# Substitutions in a minibinder against a STAS domain-containing protein

The target is a STAS domain-containing protein: MRIDLTQTDVHLVARLSGRMTFADHGLFRKMLDGIRSDGVKSCVFDLAGLDAIDSSGLGMLMLAIEDARKGGWSLTVANAVGPVRQLLQLSRLDQMLKVA

The starting design is an 86-residue minibinder: SALRRRRRENEEFLLEQFRLFARLAREQGLPPEQFVRELARPMYRSVARTEGDDSEEAVEEARRRIDALIAEVLREQAEEIARERA

The predicted pose of the binder on its target:
Amino acid sequence: MRIDLTQTDVHLVARLSGRMTFADHGLFRKMLDGIRSDGVKSCVFDLAGLDAIDSSGLGMLMLAIEDARKGGWSLTVANAVGPVRQLLQLSRLDQMLKVA
Amino acid sequence: SALRRRRRENEEFLLEQFRLFARLAREQGLPPEQFVRELARPMYRSVARTEGDDSEEAVEEARRRIDALIAEVLREQAEEIARERA
Repeated sequence: MRIDLTQTDVHLVARLSGRMTFADHGLFRKMLDGIRSDGVKSCVFDLAGLDAIDSSGLGMLMLAIEDARKGGWSLTVANAVGPVRQLLQLSRLDQMLKVA
Repeated sequence: SALRRRRRENEEFLLEQFRLFARLAREQGLPPEQFVRELARPMYRSVARTEGDDSEEAVEEARRRIDALIAEVLREQAEEIARERA
């Protein structure tokens, strides 16, 4: 998985591309730790470039939702397409994700 | 060692995942053991692979480690529920 970050003031866009799998949990944790330490108040996870996600990737998104709730920052998961969108809908994550 | 650090980081992540999955299952009214185990099943080979070995022996060891972590998480949840009702 690749992550491209664009931050303007307290707003962050994280573009996730490639495949989001178990091997990516260290990279993902590092990104979440950076959100907390950089004073981000709102974040968008842009999934337009994401080709695949597995159960570990779903779990990473769930952990980010919990981090946002505990940290008081907003999180939006946007632009999921194809098999990734279908899997999010099947797992009911689209109902648990906050839309800012 | 690098391997021992990798295994520790994997276990920390797995525990976070399984605790979250068990909590979400409870909130959704789903059976927590079945929900967590179904989500964990695809992780067996991934854990082995990230630790540098996806032989059948390593995958089976990863399964046993994951099953033990899940059992621990479910025990913790049961104790929390019992304490809340006390």

The site is mostly helical. On the target, F22, A23, H25 and R29 form one part of it. Another runs from S55 and S56 through G59 to the hydrophobic M60, M62 and L63, with M96 and the charged E66 nearby. The binder lays its first helix across both parts, while its second helix meets target F22, A23, S55 and S56.

All structures and binding changes here are computational predictions, not experimental observations. Each trial is compared with the working design, meaning the best one so far.

## Trial 1: L14->I and L20->A

Predicted binding deteriorates sharply after L14->I and L20->A. In the starting design, binder L14 rests against target F22, and binder L20 against target M62, L63 and E66. The variant has no reliable docked arrangement, so there are no new contacts to read. Branching near the backbone at 14 or lost bulk at 20 could be responsible, and this trial cannot separate them. Neither is kept.

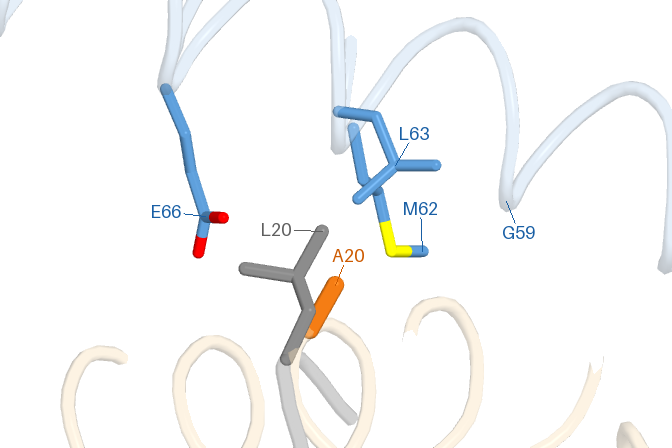
L20->A near target G59, M62, L63 and E66, with the old side chain gray, the new one orange and target residues blue. Throughout, dashed lines are the polar contacts of just the one model drawn; some don't hold up in repeat predictions, and the text doesn't count them.

## Trial 2: T50->E

By the model's reckoning, the T50->E variant is a weaker binder than the working design. Both side chains lie against target F22 and A23 from the second helix. The likely cost is burying part of a carboxylate beside nonpolar groups that offer it no partner. Threonine stays.

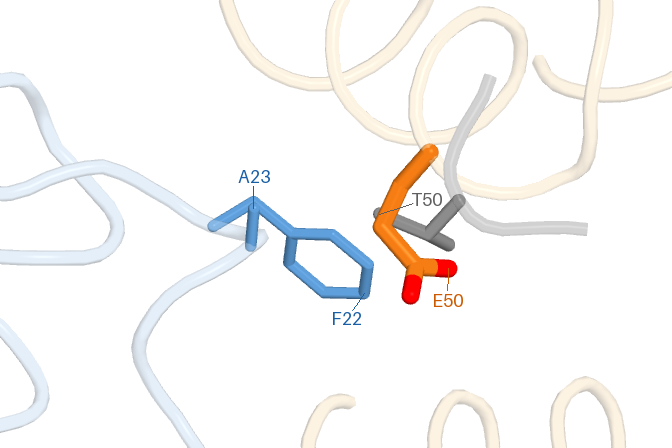
T50->E beside target F22 and A23.

## Trial 3: F13->Y and Q17->M

Following F13->Y and Q17->M, the binder is predicted to hold the target about as strongly as before. Tyrosine keeps the phenylalanine's contacts with target F22, H25 and L63 but loses M60. Methionine still covers target G59, without the glutamine's hydrogen bond to its backbone. The two may be individually neutral or may cancel, and neither is carried forward.

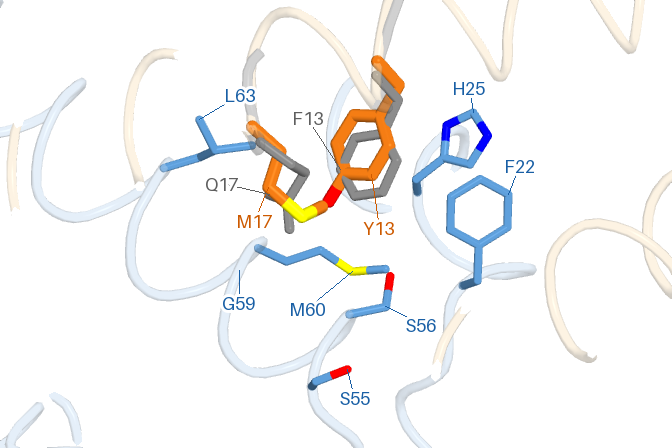
F13->Y and Q17->M with target F22, H25, S55, S56, G59, M60 and L63.

## Trial 4: F21->Y

The computed effect of F21->Y on binding is unfavorable. Binder F21 sits against target G59 and M62, whereas tyrosine gives up that packing and hydrogen-bonds to the backbone of target S55. Glycine leaves a flat patch that suits a ring, and one polar bond apparently does not repay leaving it. F21 stays.

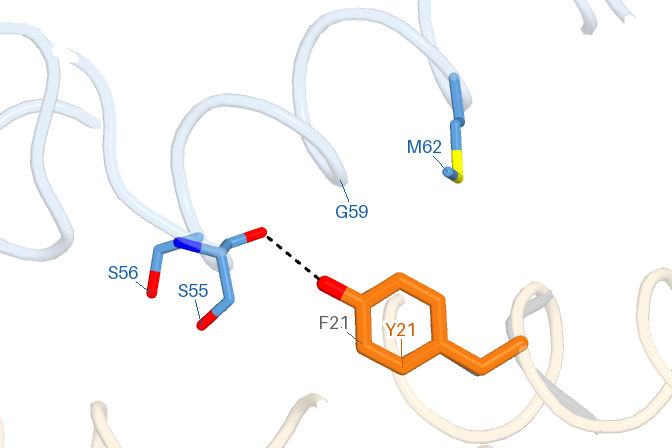
F21->Y near target S55, S56, G59 and M62.

## Trial 5: L39->I

Modelled binding remains comparable after L39->I. Binder L39 leans on target S55 and makes a backbone hydrogen bond with it, while isoleucine only grazes that serine. This suggests the contact contributes little. With nothing gained, leucine is retained.

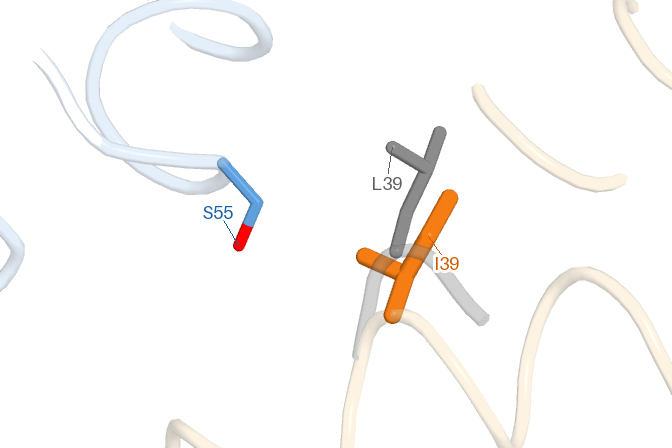
L39->I next to target S55.

## Trial 6: N10->Q

The model rates the N10->Q variant a much weaker binder than the working design. Binder N10 touches target F22 and hydrogen-bonds to target H25. With glutamine, no dependable complex emerges. The amide is the same, so the extra methylene is the plausible problem. N10 stays.

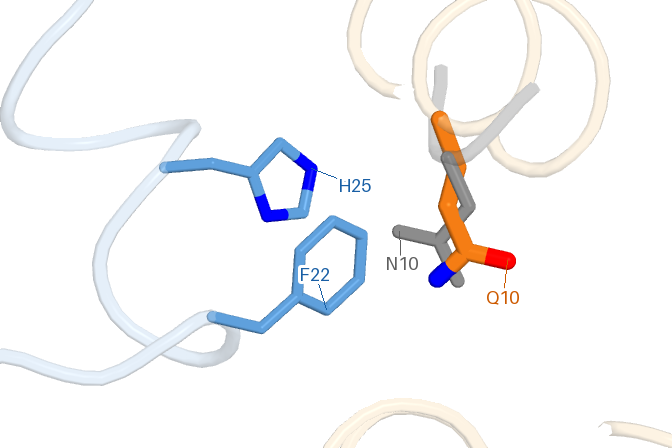
N10->Q beside target F22 and H25.

## Trial 7: Q28->L

With Q28->L, the binder is expected to bind about as strongly as before. Glutamine only brushes target R92, while leucine settles against it, but binder L24 loses contact with target M96. The gain and loss may offset each other, and the substitution is not adopted.

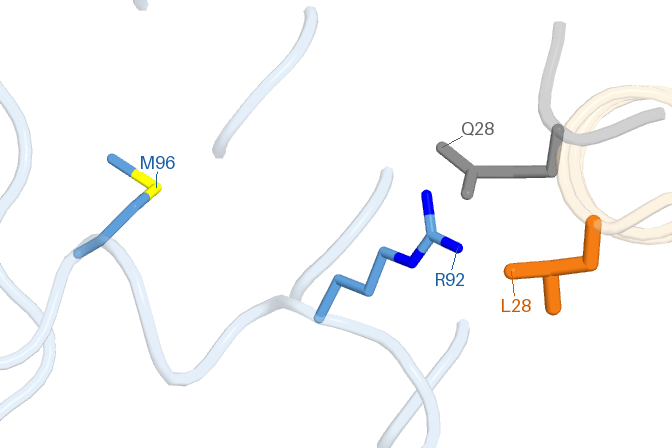
Q28->L near target R92 and M96.

## Trial 8: Q17->L

The predicted effect of Q17->L is favorable. Leucine still lies over target G59 and gives up the hydrogen bond to its backbone. The surroundings, including target M60 and L63, are nonpolar, so burying leucine probably costs less than burying an amide. Methionine brought no net gain here, but it was only tried alongside F13->Y. L17 joins the working design.

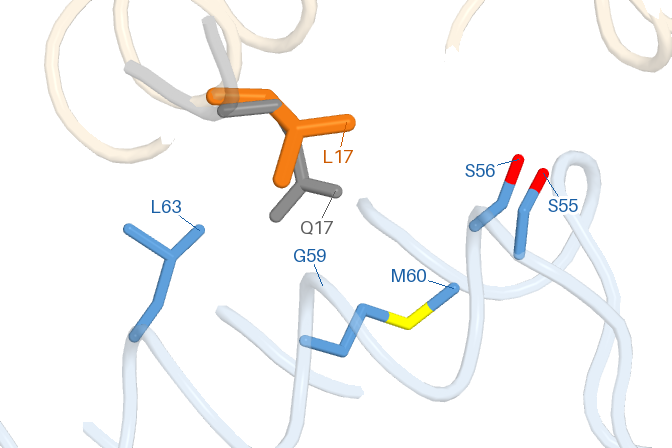
Q17->L with target S55, S56, G59, M60 and L63.

## Trial 9: N10->Q with L17 in place

Computed binding deteriorates sharply after N10->Q in this background too. This time there are contacts to inspect: glutamine still touches target F22, but the hydrogen bond to target H25 is gone. Binder M43 also loses target S55, and binder S46 loses target F22. The longer side chain seems to disturb how both helices sit, so asparagine remains.

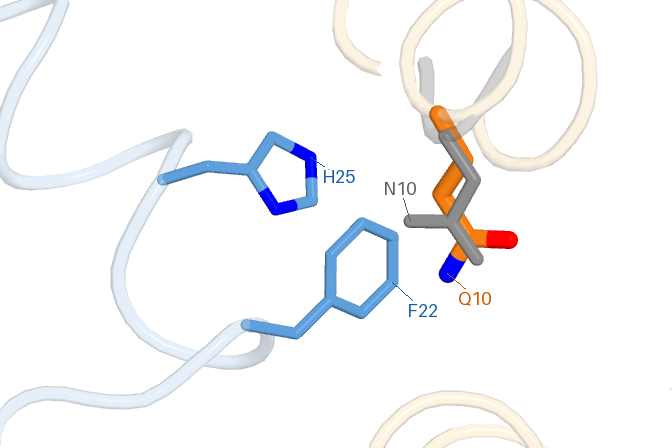
N10->Q in the L17 design, beside target F22 and H25.

## Trial 10: E9->M

By the model's reckoning, the E9->M variant binds about as well as the working design. Either side chain only skims target H25, which probably leaves the choice between charged and nonpolar with little to act on. E9 stays.

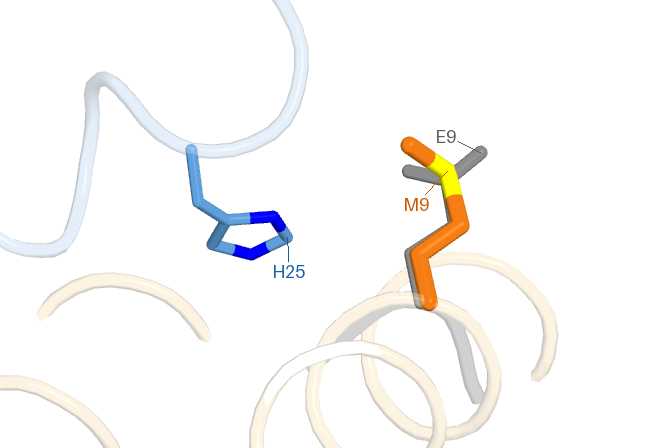
E9->M near target H25.

## Trial 11: F13->A

Following F13->A, the binder is predicted to bind more strongly. Alanine keeps contact with target F22 and H25 but no longer reaches M60 or L63. Meanwhile binder L17 gains target F22 and S56, and binder L20 gains target G59, although binder M43 loses target S55 and binder T50 loses target F22.

A reasonable inference is that a large ring at 13 keeps its neighbors from settling onto the target. A side chain with many contacts is not necessarily helping. A13 is carried forward.

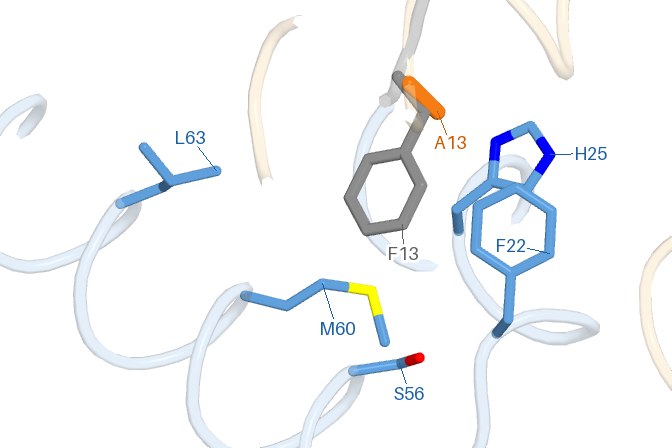
F13->A with target F22, H25, S56, M60 and L63.

## Trial 12: L14->V

The modelled effect of L14->V is strongly unfavorable. Valine still touches target F22, and binder M43 now touches it too, so the contacts alone do not explain the drop. Valine and the isoleucine of trial 1 both branch at the beta carbon, which suits helices less well and may fit poorly against this ring. Leucine stays.

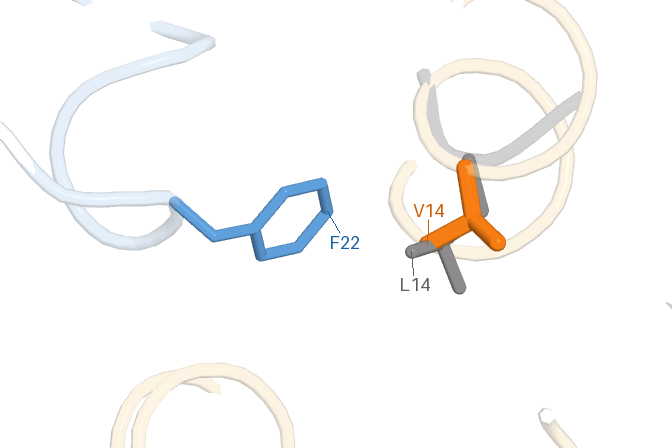
L14->V against target F22.

## Trial 13: E27->R

Predicted binding remains comparable after E27->R. Neither side chain makes a lasting contact with the target, which is consistent with the charge reversal having little effect. E27 is retained.

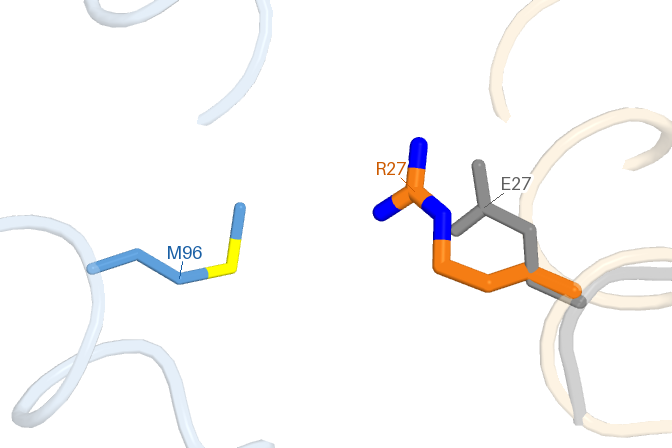
E27->R with target M96 nearby.

## Trial 14: F21->M and S46->T

The model makes the variant with F21->M and S46->T a far weaker binder than the working design. Beforehand, binder F21 covers target G59 and binder S46 touches target F22. Afterward, the binder cannot be placed with confidence. Losing the flat ring or adding a branched residue beside target F22 could each hurt, but neither is tested alone. Both are dropped.

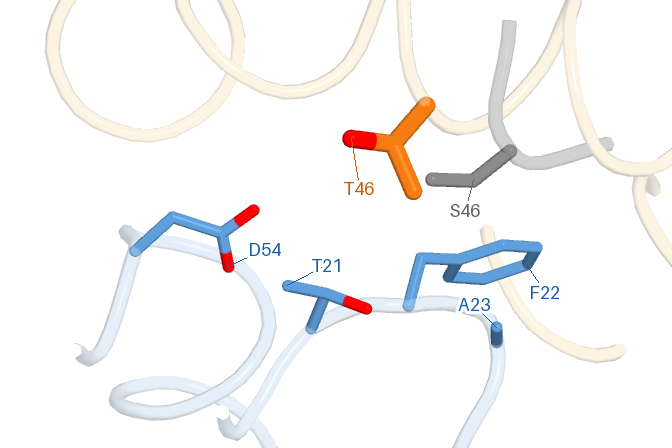
S46->T near target T21, F22, A23 and D54.

## Trial 15: L24->F

Following L24->F, the binder is predicted to bind much more weakly. Leucine touches only target M62, while phenylalanine also reaches L93 and M96. Binder E16 gains a hydrogen bond to target H25, and binder L17 picks up target H25 and L63.

On the other side of the ledger, binder N10 loses its bond to target H25, binder L20 leaves target G59, and binder P42 leaves target D54. Changes this widespread suggest that the binder shifts to accommodate the ring in this background. The substitution is not kept.

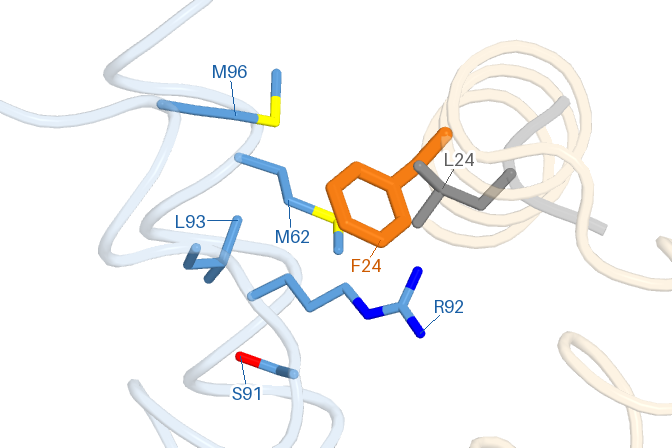
L24->F with target M62, S91, R92, L93 and M96.

## Trial 16: L20->A and L24->F

The computed effect of L20->A together with L24->F is favorable. Binder F24 again reaches target M62, L93 and M96. Position 20, one helical turn away, goes from touching target G59, M62 and L63 to touching only L63, and binder F21 regains target M62.

As in trial 15, target H25 trades its hydrogen bond from binder N10 to binder E16 and gains contact with binder L17, while binder P42 leaves target D54. Those changes therefore cannot by themselves explain the earlier drop. Binder L17 also loses target S56.

The only sequence difference from trial 15 is A20, which suggests that L20 and F24 crowd each other around target M62 and that alanine makes room. L20->A is never tried alone, and its poor showing in trial 1 may reflect the accompanying L14->I. Both substitutions enter the working design.

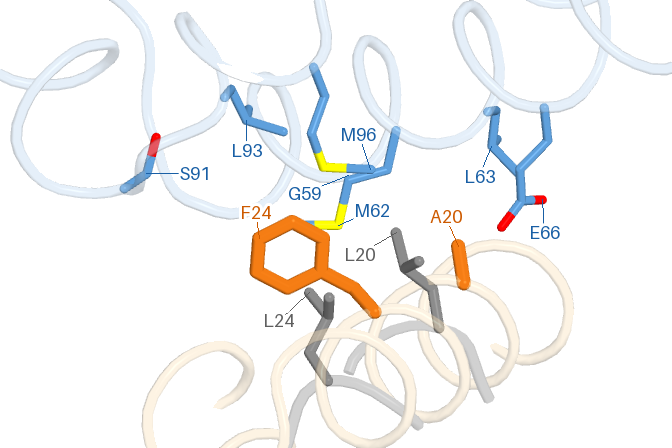
L20->A and L24->F with target G59, M62, L63, E66, S91, L93 and M96.

## Trial 17: A68->E

Modelled binding remains comparable after A68->E. This position is on the binder's third helix and has no stable target contact with either residue, so little change is unsurprising. Alanine stays.

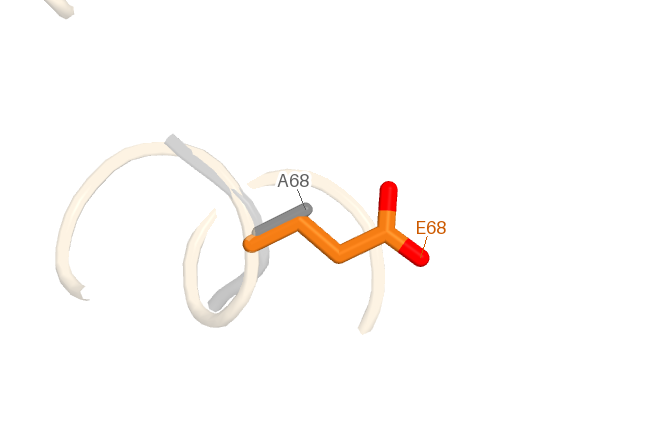
A68->E, with no target residue close enough to be drawn.

## Trial 18: E27->R with A20 and F24 in place

By the model's reckoning, the E27->R variant is again about as good a binder as the working design. Binder E27 now forms a salt bridge with target R69. Arginine pairs with target E66 instead, while sitting near the like charge of R69. Exchanging one ion pair for another apparently gains nothing, and E27 stays.

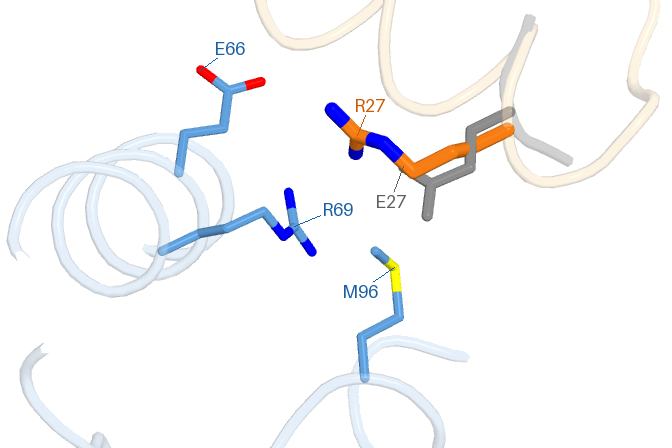
E27->R near target E66, R69 and M96.

## The final design

The best design overall comes from trial 16 and carries F13->A, Q17->L, L20->A and L24->F. It is predicted to bind far better than the start, with a confidently modelled interface.

Its sequence is: SALRRRRRENEEALLELFRAFARFAREQGLPPEQFVRELARPMYRSVARTEGDDSEEAVEEARRRIDALIAEVLREQAEEIARERA

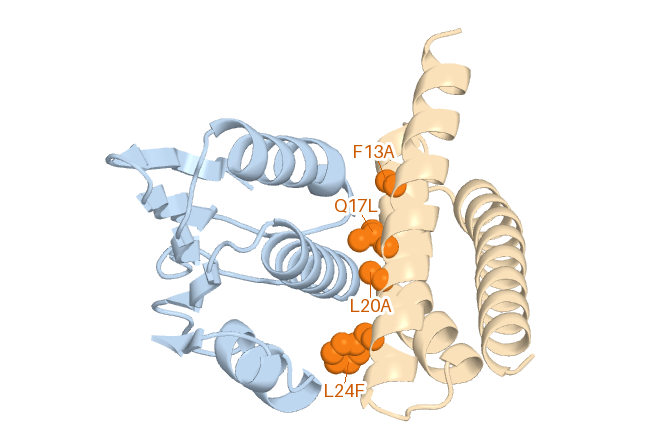
The final complex, with the target pale blue, the binder pale orange and the side chains that differ from the start as orange spheres.

## What the predictions favor against this target

The binder's first helix carries most of the interface, and the predictions favor large nonpolar side chains interspersed with small ones. Binder L17 spans target F22, H25, G59 and M60, binder F21 covers target G59 and M62, and binder F24 reaches target M62, L93 and M96. Alanines at binder positions 13 and 20 appear to give them room, and F24 is favored only together with A20.

Around target F22, the model prefers the short amide of binder N10 and the leucine at 14, with V47 and T50 of the second helix lying against target F22 and A23 respectively. Salt bridges join binder E16, R23 and E27 to target R29, E66 and R69, in that order, though the charge at 27 seems to matter little.

The predictions argue against glutamine at binder position 10, beta branching at 14, tyrosine at 21, glutamate at 50, and leucine at 20 combined with phenylalanine at 24. The substitutions tried at 9, 28, 39 and 68 make little computed difference. Overall, the model favors side chains that fit together on this nonpolar surface over those that simply touch more of it.